# A nanobody against an addiction module antidote protein

The target was an addiction module antidote protein from Nostocales.

Target sequence: MKNTSMMGRSAFFLEALRNVVEARFGMTHFAEKTGLNRQNLYRALSSEGNPELRTISLVLHNLGYRLSIQPIRAVSSN

Starting nanobody, numbered sequentially along the chain: QVQLVESGGGSVQAGGSLRLSCAASGSIFSIYIMGWYRQAPGKQRELVAAISSRGRTEYADFVKGRFTISRDNAKNTVYLQMNSLKPEDTAVYYCKARALSAGPRLVTLEYWGQGTQVTVSS

In silico complex, binder last:
Amino acid sequence: MKNTSMMGRSAFFLEALRNVVEARFGMTHFAEKTGLNRQNLYRALSSEGNPELRTISLVLHNLGYRLSIQPIRAVSSN
Amino acid sequence: QVQLVESGGGSVQAGGSLRLSCAASGSIFSIYIMGWYRQAPGKQRELVAAISSRGRTEYADFVKGRFTISRDNAKNTVYLQMNSLKPEDTAVYYCKARALSAGPRLVTLEYWGQGTQVTVSS
């Protein structure tokens, strides 16, 4: 299975993020709120999208989230 | 918390049909991306079909138009219509659900059913 599958990590994330935006604001209102082009936002937040990290960060910020990075496995130091 | 229960498996002769169902309980079903996977003895679990929250479908190459995934959000259920079954389709079929939970943190939710056996005899 390729990384572009909707059950794969990146394609899943974009589709699921779109669902969050739709549920909280609706895509039209969110585009107006953020100043993003609505059609570009639909394309970016799709299983086939390839948005820049900057775009993802802007979307998350307007939802009230920020990116947080954690190691793939637990760090053993206290 | 979501529970997934598969049904509709069984034994069928090659060329036959089966319809699998996966009923979801607990959370709002409409936000989930749903999938069917299968695992034959001694093999790795593999994706069969997936359906987005908005109804877009994806199929593994080996399906070749024989299977159709669909969803009924009012019934919190996803289906796999399996036609022209072959002995190589014999496997345990699992339902999977994924979503983002938008609480204090965005987290990935992932749930599996317990599986339903499909046996296709020649």
């Amino acid at each position: 299975m390729k990384n572009t599958s909707m059950m794969g990590r990146s394609a899943f994330f974009l589709e699921a993020l779109r669902n969050v935006v739709e549920a909280r604001f609706g895509m039209t209102h969110f585009a107006e709120k953020t100043g993003l082009n609505r059609q570009n936002l639909y394309r970016a937040l799709s299983s086939e999208g390839n948005p820049e990290l900057r775009t993802i960060s802007l979307v998350l910020h307007n939802l009230g989230y920020r990116l947080s990075i954690q190691p793939i496995r637990a760090v053993s130091s206290n | 918390q979501v529970q997934l229960v598969e049904s509709g498996g069984g034994s069928v002769q090659a060329g036959g049909s089966l319809r699998l169902s996966c009923a979801a309980s607990g959370s709002i079903f409409s936000i989930y991306i749903m999938g069917w996977y299968r695992q034959a003895p001694g093999k790795q679990r593999e994706l069969v079909a997936a359906i987005s929250s908005r109804g877009r479908t994806e199929y593994a190459d080996f399906v070749k138009g024989r299977f159709t995934i669909s969803r009924d959000n009012a019934k919190n259920t996803v289906y796999l219509q399996m036609n022209s079954l072959k002995p190589e389709d014999t496997a345990v079929y699992y339902c999977k659900a994924r979503a983002l939970s938008a609480g204090p943190r965005l987290v990935t939710l992932e749930y599996w059913g317990q599986g339903t056996q499909v046996t296709v005899s020649s």

Every structure and every effect on binding described here was computed, not measured.

## CDR3 and the target's N-terminal segment

The first mutant was I33K/G103E. In the binder's CDR1, I33 had packed against target M6, M7, F12 and E15, while in CDR3 the backbone of G103 hydrogen-bonded to target Y65. This was predicted to be a much weaker binder than the starting design, which remained the current lead. No reliable binding pose emerged. A lysine among methionines and a phenylalanine is probably costly, but losing the flexible glycine could also have been responsible.

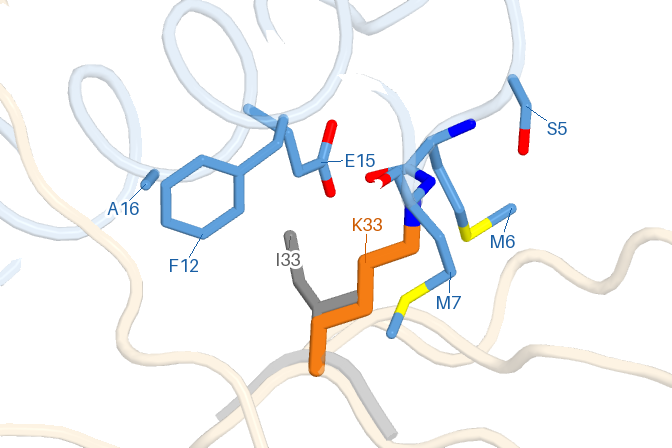
I33K laid onto the earlier pose near target M6, M7, F12 and E15, with the old side chain gray, the new one orange and target residues blue. Here and below, any dashes link polar atoms that lie close in one sampled model; the text follows the consensus of the predictions, so the two can differ.

R98E/L106I changed two CDR3 residues. R98 had lain against target M7 and F12, hydrogen-bonding to the M7 backbone, and L106 had rested on target Y65. This form was predicted to grip the target far more tightly, and it became the current lead.

The pose shifted. E98 hydrogen-bonded to target S5 and the backbone of M6 and M7, and framework Y37 gained a hydrogen bond to the target T4 backbone. I106 packed against target V20, L63 and Y65 and made a backbone hydrogen bond to Y65. A carboxylate is well suited to exposed backbone NH groups, which may explain the gain, although this mutant did not separate the two mutations.

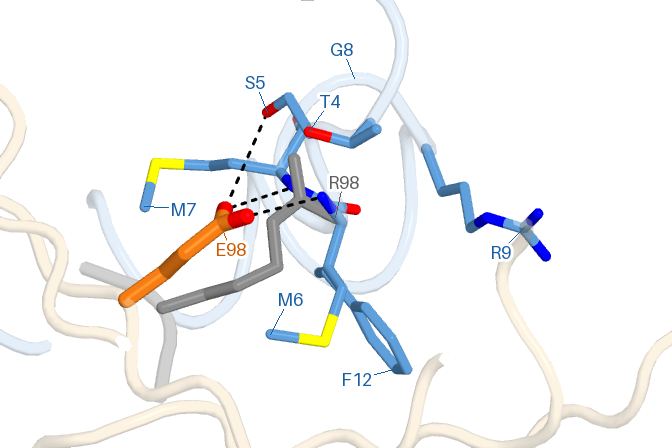
R98E beside target T4, S5, M6 and M7.

Next came S52D/I106F. S52, in CDR2, had touched target F12 and hydrogen-bonded to E15, and I106 had sat against target V20, L63 and Y65. With these mutations in place, predicted binding was much worse, and the current lead stood. D52 put a negative charge beside target E15, which lost its hydrogen bonds to the backbone of binder S53 and R54. F106 reached target L60 but left V20 and L63. Repulsion was a likely cause, and the ring may have added to it.

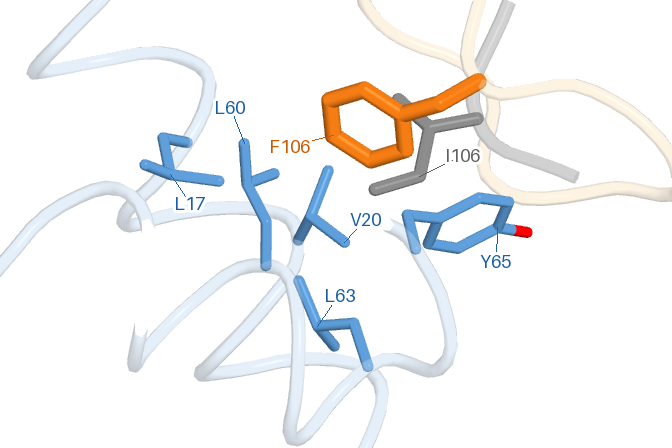
I106F near target V20, L60, L63 and Y65, with the old binder laid onto the new pose.

E98F replaced the glutamate that bonded to target S5 and the backbone of M6 and M7. Computed binding went down sharply, and the mutation was dropped. The model found no convincing pose. A phenyl ring cannot make those hydrogen bonds, which suggested that polar contact mattered more here than packing against the methionines.

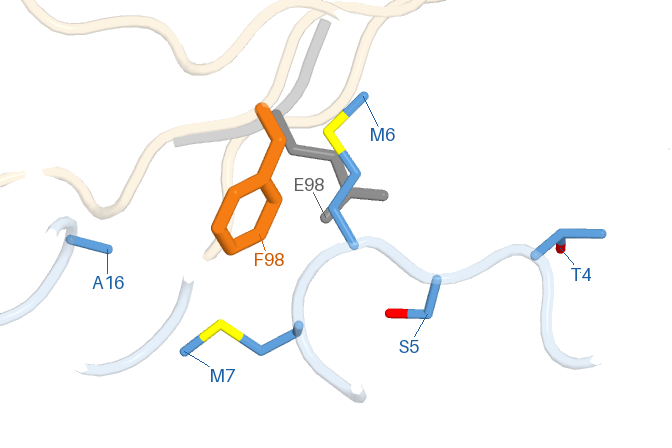
E98F beside target S5, M6 and M7.

## The patch around target Y65

I106W put tryptophan where isoleucine had contacted target V20, L63 and Y65. The mutant was expected to fall short of the current lead and was not kept. W106 retained the backbone hydrogen bond to target Y65 and reached F13, L17 and L60, but gave up V20 and L63. The large, rigid ring perhaps fitted this hydrophobic surface awkwardly, despite covering new ground.

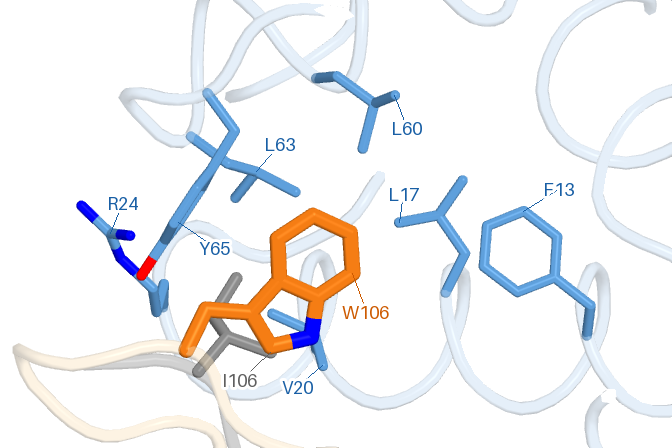
I106W among target F13, L17, V20, L60, L63 and Y65.

G35V/I106R altered the same isoleucine along with G35, which had only grazed target M6. In the prediction it behaved as a binder equivalent to the current lead, which stayed in place. V35 packed on target M6, while binder Y37, L47 and K96 lost that contact, and R106 hardly reached target Y65. Either the packing at position 106 was dispensable or gains elsewhere offset its loss.

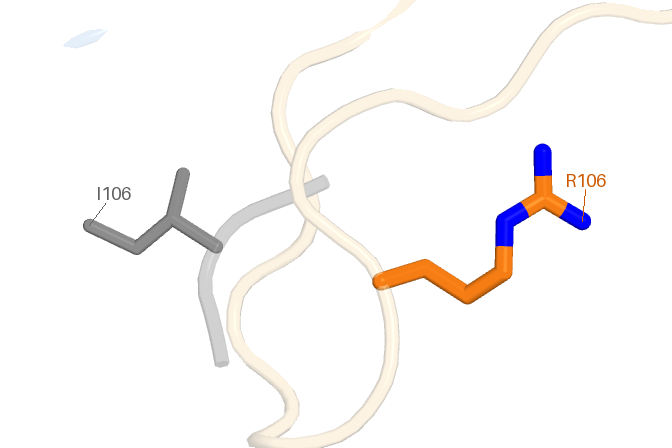
I106R, with the old binder laid onto the new pose and no target residue close enough to draw.

S101Y/R105D changed two CDR3 residues that had merely brushed the target, S101 at V20 and R105 at Y65. It was predicted to be about as effective as the current lead and was not adopted. Y101 found no stable contact, and D105 only skimmed target R24 and Y65, although the binder's G103 backbone gained a hydrogen bond to R24. Both side chains were probably too exposed to matter much.

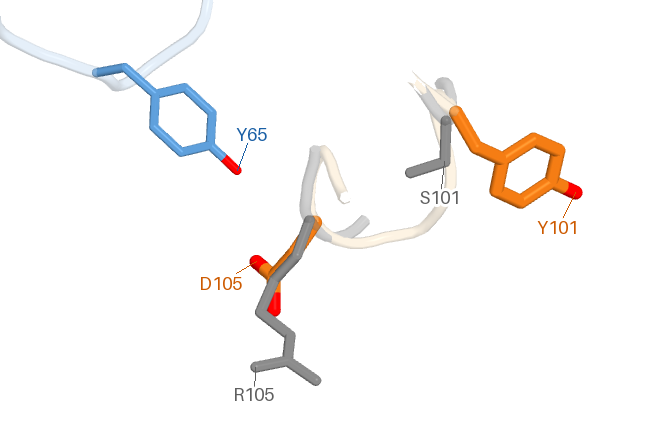
R105D and S101Y, shown with target Y65.

## Polar contacts along the target's N-terminal region

K96Q/E98F changed neighbors in CDR3. K96 had hydrogen-bonded to the side chain and backbone of target T4 and packed on M6, beside the bonds from E98 to target S5, M6 and M7. This form was modelled as gripping far less tightly and was discarded. Q96 and F98 still touched target M6, and F98 also M7, but their hydrogen bonds were gone. New salt bridges from binder R54 to target E15 and E22 evidently did not compensate. E98F alone had been similarly damaging, so the effect of K96Q remained unknown.

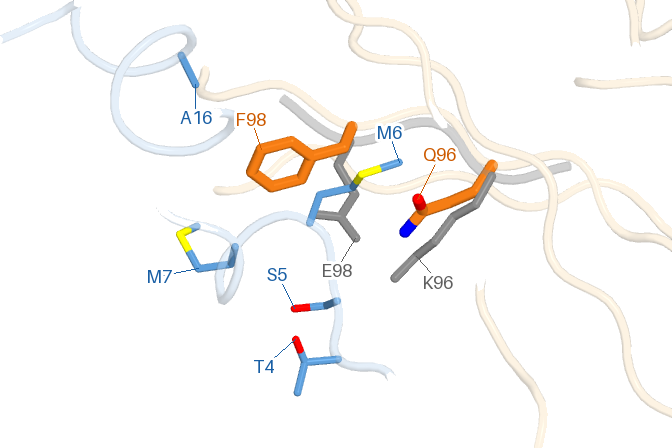
E98F and K96Q beside target T4, S5, M6 and M7.

S53N/E58Q lay in CDR2, where S53 had hydrogen-bonded to target E15 and N19, and E58 had formed a salt bridge with target R9 and packed on F12. The prediction was for worse binding, so the current lead was retained. N53 kept only target N19, and the backbone of binder R54 also lost E15. Q58 still contacted target R9 and F12, but a neutral hydrogen bond replaced the salt bridge. Either loss could have accounted for the decline.

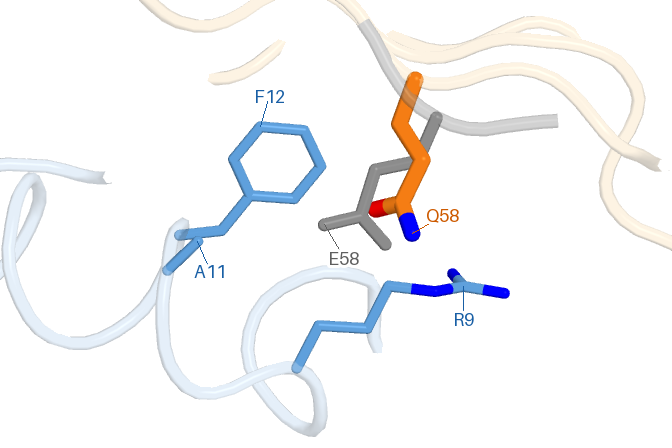
E58Q beside target R9, A11 and F12.

## The hydrophobic face around target M7 and F12

In I33T/R105E, the original isoleucine had packed on target M6, M7 and F12, and the arginine had been in marginal contact with target Y65. Predicted binding stayed about flat, and neither mutation was carried forward. T33 held target M6 and F12 but released M7, which binder E98 now packed against. E105 remained at the periphery. Position 33 apparently did not need the full bulk of isoleucine.

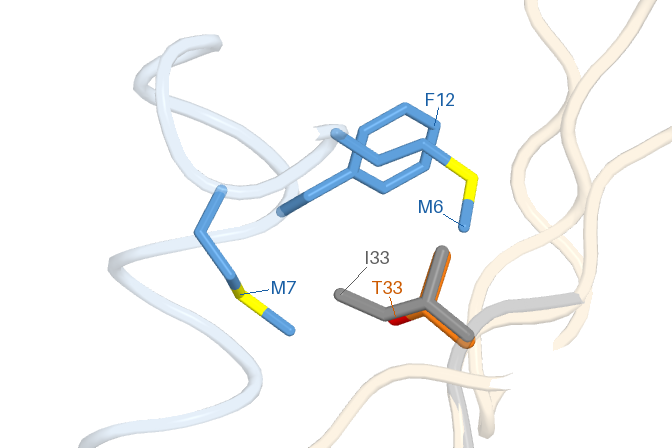
I33T beside target M6, M7 and F12.

M34V/L100W involved M34, which had scarcely touched target M6, and L100, which had packed on target M7, A16 and V20. It was expected to bind less well than the current lead and was set aside. V34 stayed marginal, while W100 added target F13 and L17, and binder I106 lost target L63. The indole may have crowded CDR3, or valine may have disturbed the nanobody's core, into which this methionine usually points.

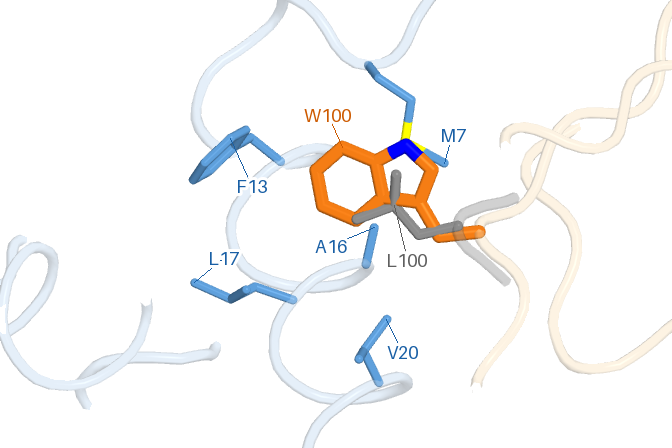
L100W among target M7, F13, A16, L17 and V20.

I33A trimmed the side chain resting on target M6, M7 and F12 to a methyl group. It behaved as an improved binder in the prediction and became the current lead. A33 kept target M6 and F12. Binder E98 gained packing on target M7, L100 on F13 and W112 on T4, while Y37 and L47 lost M6. The smaller side chain may have let the target settle more comfortably against CDR3. Threonine had produced some of the same shifts without a gain, so the contacts were only a partial explanation.

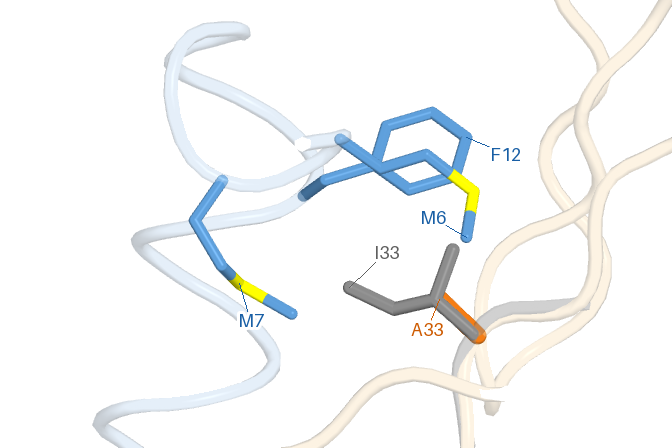
I33A beside target M6, M7 and F12.

## CDR2 and the rim of the interface

R54D/L100I followed. R54 had packed on target E15 and R18, despite sharing R18's charge, and hydrogen-bonded to N19 and, through its backbone, to E15. L100 had rested on target F13 and A16. The mutant was predicted to be a much weaker binder and was rejected. D54 formed a salt bridge with target R18, but lost N19 and sat close to the negative E15. I100 added target M7 and V20. As with S52D, an acid near E15 was the suspect, though branching at position 100 could also have hurt.

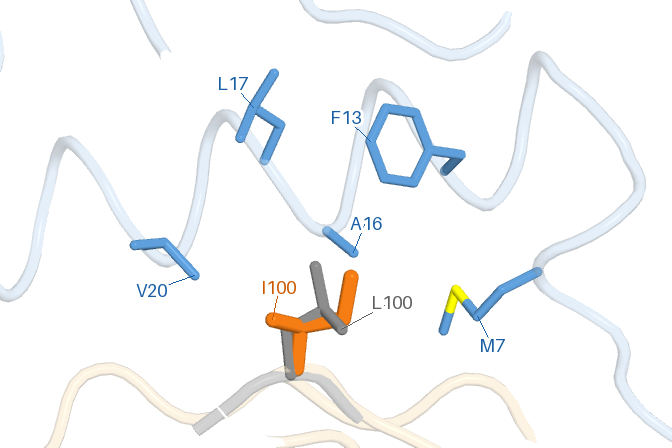
L100I among target M7, F13, A16, L17 and V20.

I28N changed a CDR1 residue with no persistent target contact. This form was computed to grip about as tightly as the current lead, which was kept. N28 made no steady contact either, so its polarity probably had little bearing on the interface.

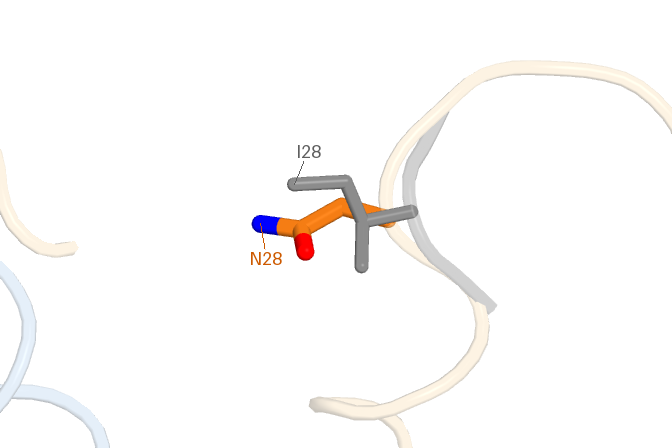
I28N, with no target residue close enough to draw.

T108I altered a CDR3 threonine that by now had no lasting contact with the target. Predicted binding was much the same, and the mutation was left behind. I108 did pack on target M7, but this extra contact at the edge apparently added little.

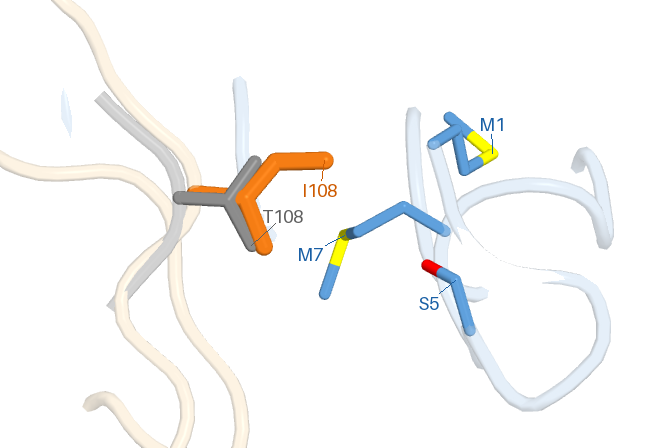
T108I near target M1, S5 and M7.

R54K exchanged the arginine that contacted target E15, R18 and N19 for another base. Modelled binding stayed level, and arginine was retained. K54 kept the packing and backbone hydrogen bond to target E15, but left R18 and N19. Either those contacts counted for little, or relief from R18's like charge balanced their loss.

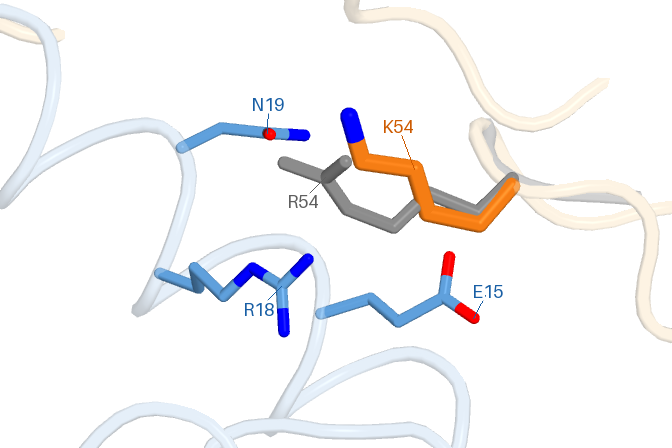
R54K beside target E15, R18 and N19.

R56H/P104R changed R56 in CDR2, which had packed on target A11 and S47, and P104 in CDR3, which had just brushed target R24. It was expected to surpass the current lead and took its place. H56 kept target A11 and S47 and added F12, whereas R104 only grazed target Y65. The binder's G103 backbone hydrogen-bonded to Y65 and L100 reached target L17, although I106 lost target V20. Histidine may have suited the neighboring phenylalanine, or removing proline may have relaxed CDR3; the two were not tested apart.

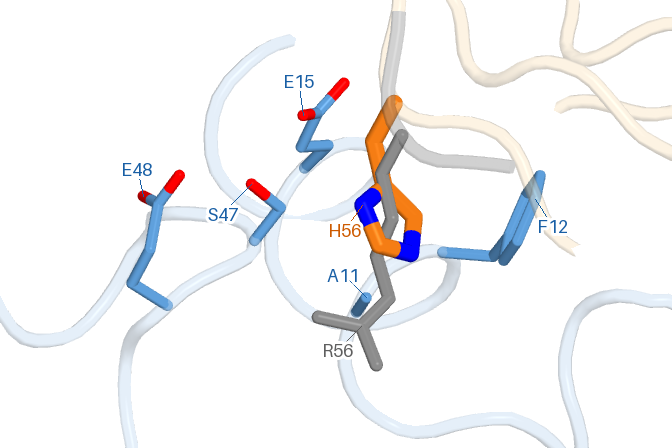
R56H near target A11, F12, E15 and S47.

## The binder's acidic contacts

E58D shortened the side chain that paired with target R9 and packed on F12. It was predicted to be equivalent to the current lead, so glutamate stayed. D58 preserved both interactions, suggesting that the flexible target arginine could accommodate an acid of either length.

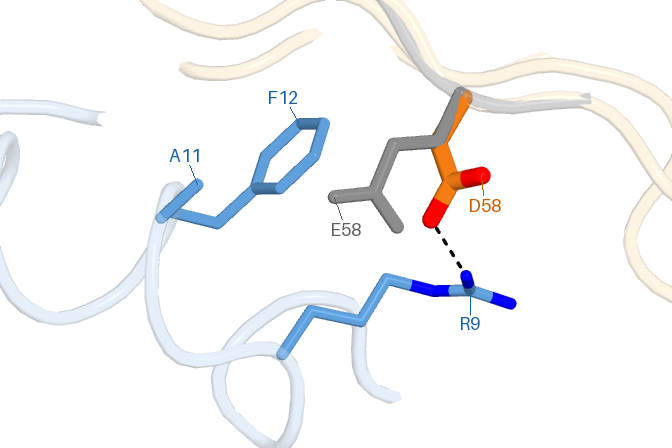
E58D beside target R9, A11 and F12.

E98N put an amide in place of the carboxylate bonded to target S5 and the M6 and M7 backbone. This was predicted to be a far weaker binder and was not kept. No dependable pose was obtained. Polarity alone seemed insufficient: asparagine is shorter and uncharged, and probably could not reproduce glutamate's hydrogen bonds.

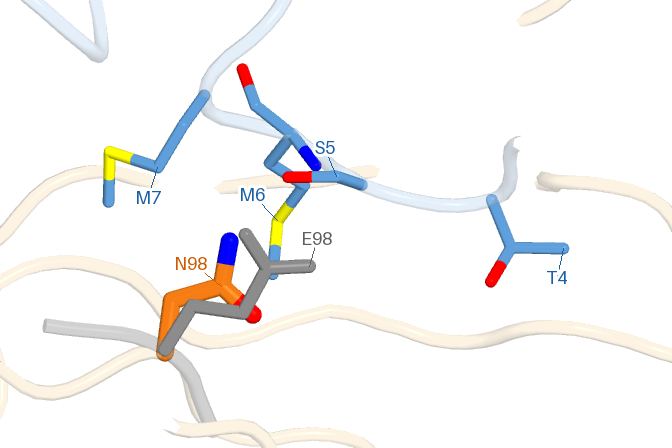
E98N laid onto the earlier pose beside target T4, S5, M6 and M7.

## What the target favored

The best design carried I33A/R56H/R98E/P104R/L106I. It had a confidently modelled interface and was predicted to bind far better than the starting nanobody.

Final sequence: QVQLVESGGGSVQAGGSLRLSCAASGSIFSIYAMGWYRQAPGKQRELVAAISSRGHTEYADFVKGRFTISRDNAKNTVYLQMNSLKPEDTAVYYCKAEALSAGRRIVTLEYWGQGTQVTVSS

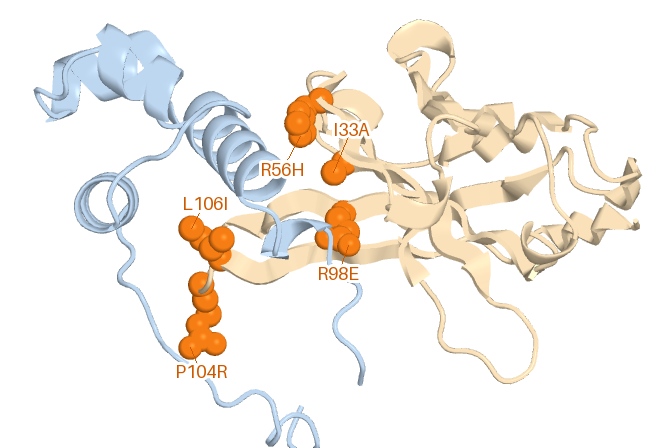
The final complex, with the target pale blue, the binder pale orange and side chains that differ from the start as orange spheres.

The predictions most clearly favored glutamate at binder position 98, hydrogen-bonding to target S5 and the M6 and M7 backbone, with binder Y37 and K96 holding target T4 alongside. They favored alanine over isoleucine at 33, against target M6 and F12. Moderate aliphatic side chains suited CDR3, with L100 on target M7, F13, A16 and L17, and I106 on target Y65. In CDR2 they supported serines at 52 and 53 near target E15 and N19, either base at 54, and either acid at 58 facing target R9. H56 against target F12 was favored in combination with R104.

The predictions argued against phenylalanine or asparagine at binder position 98 and large aromatics at 106. Less certainly, because these came only in paired mutations, they disfavored acids at 52 or 54 near target E15, lysine at 33, glutamate at 103 and tryptophan at 100. The changes tried at binder positions 28, 101, 105 and 108 made little predicted difference.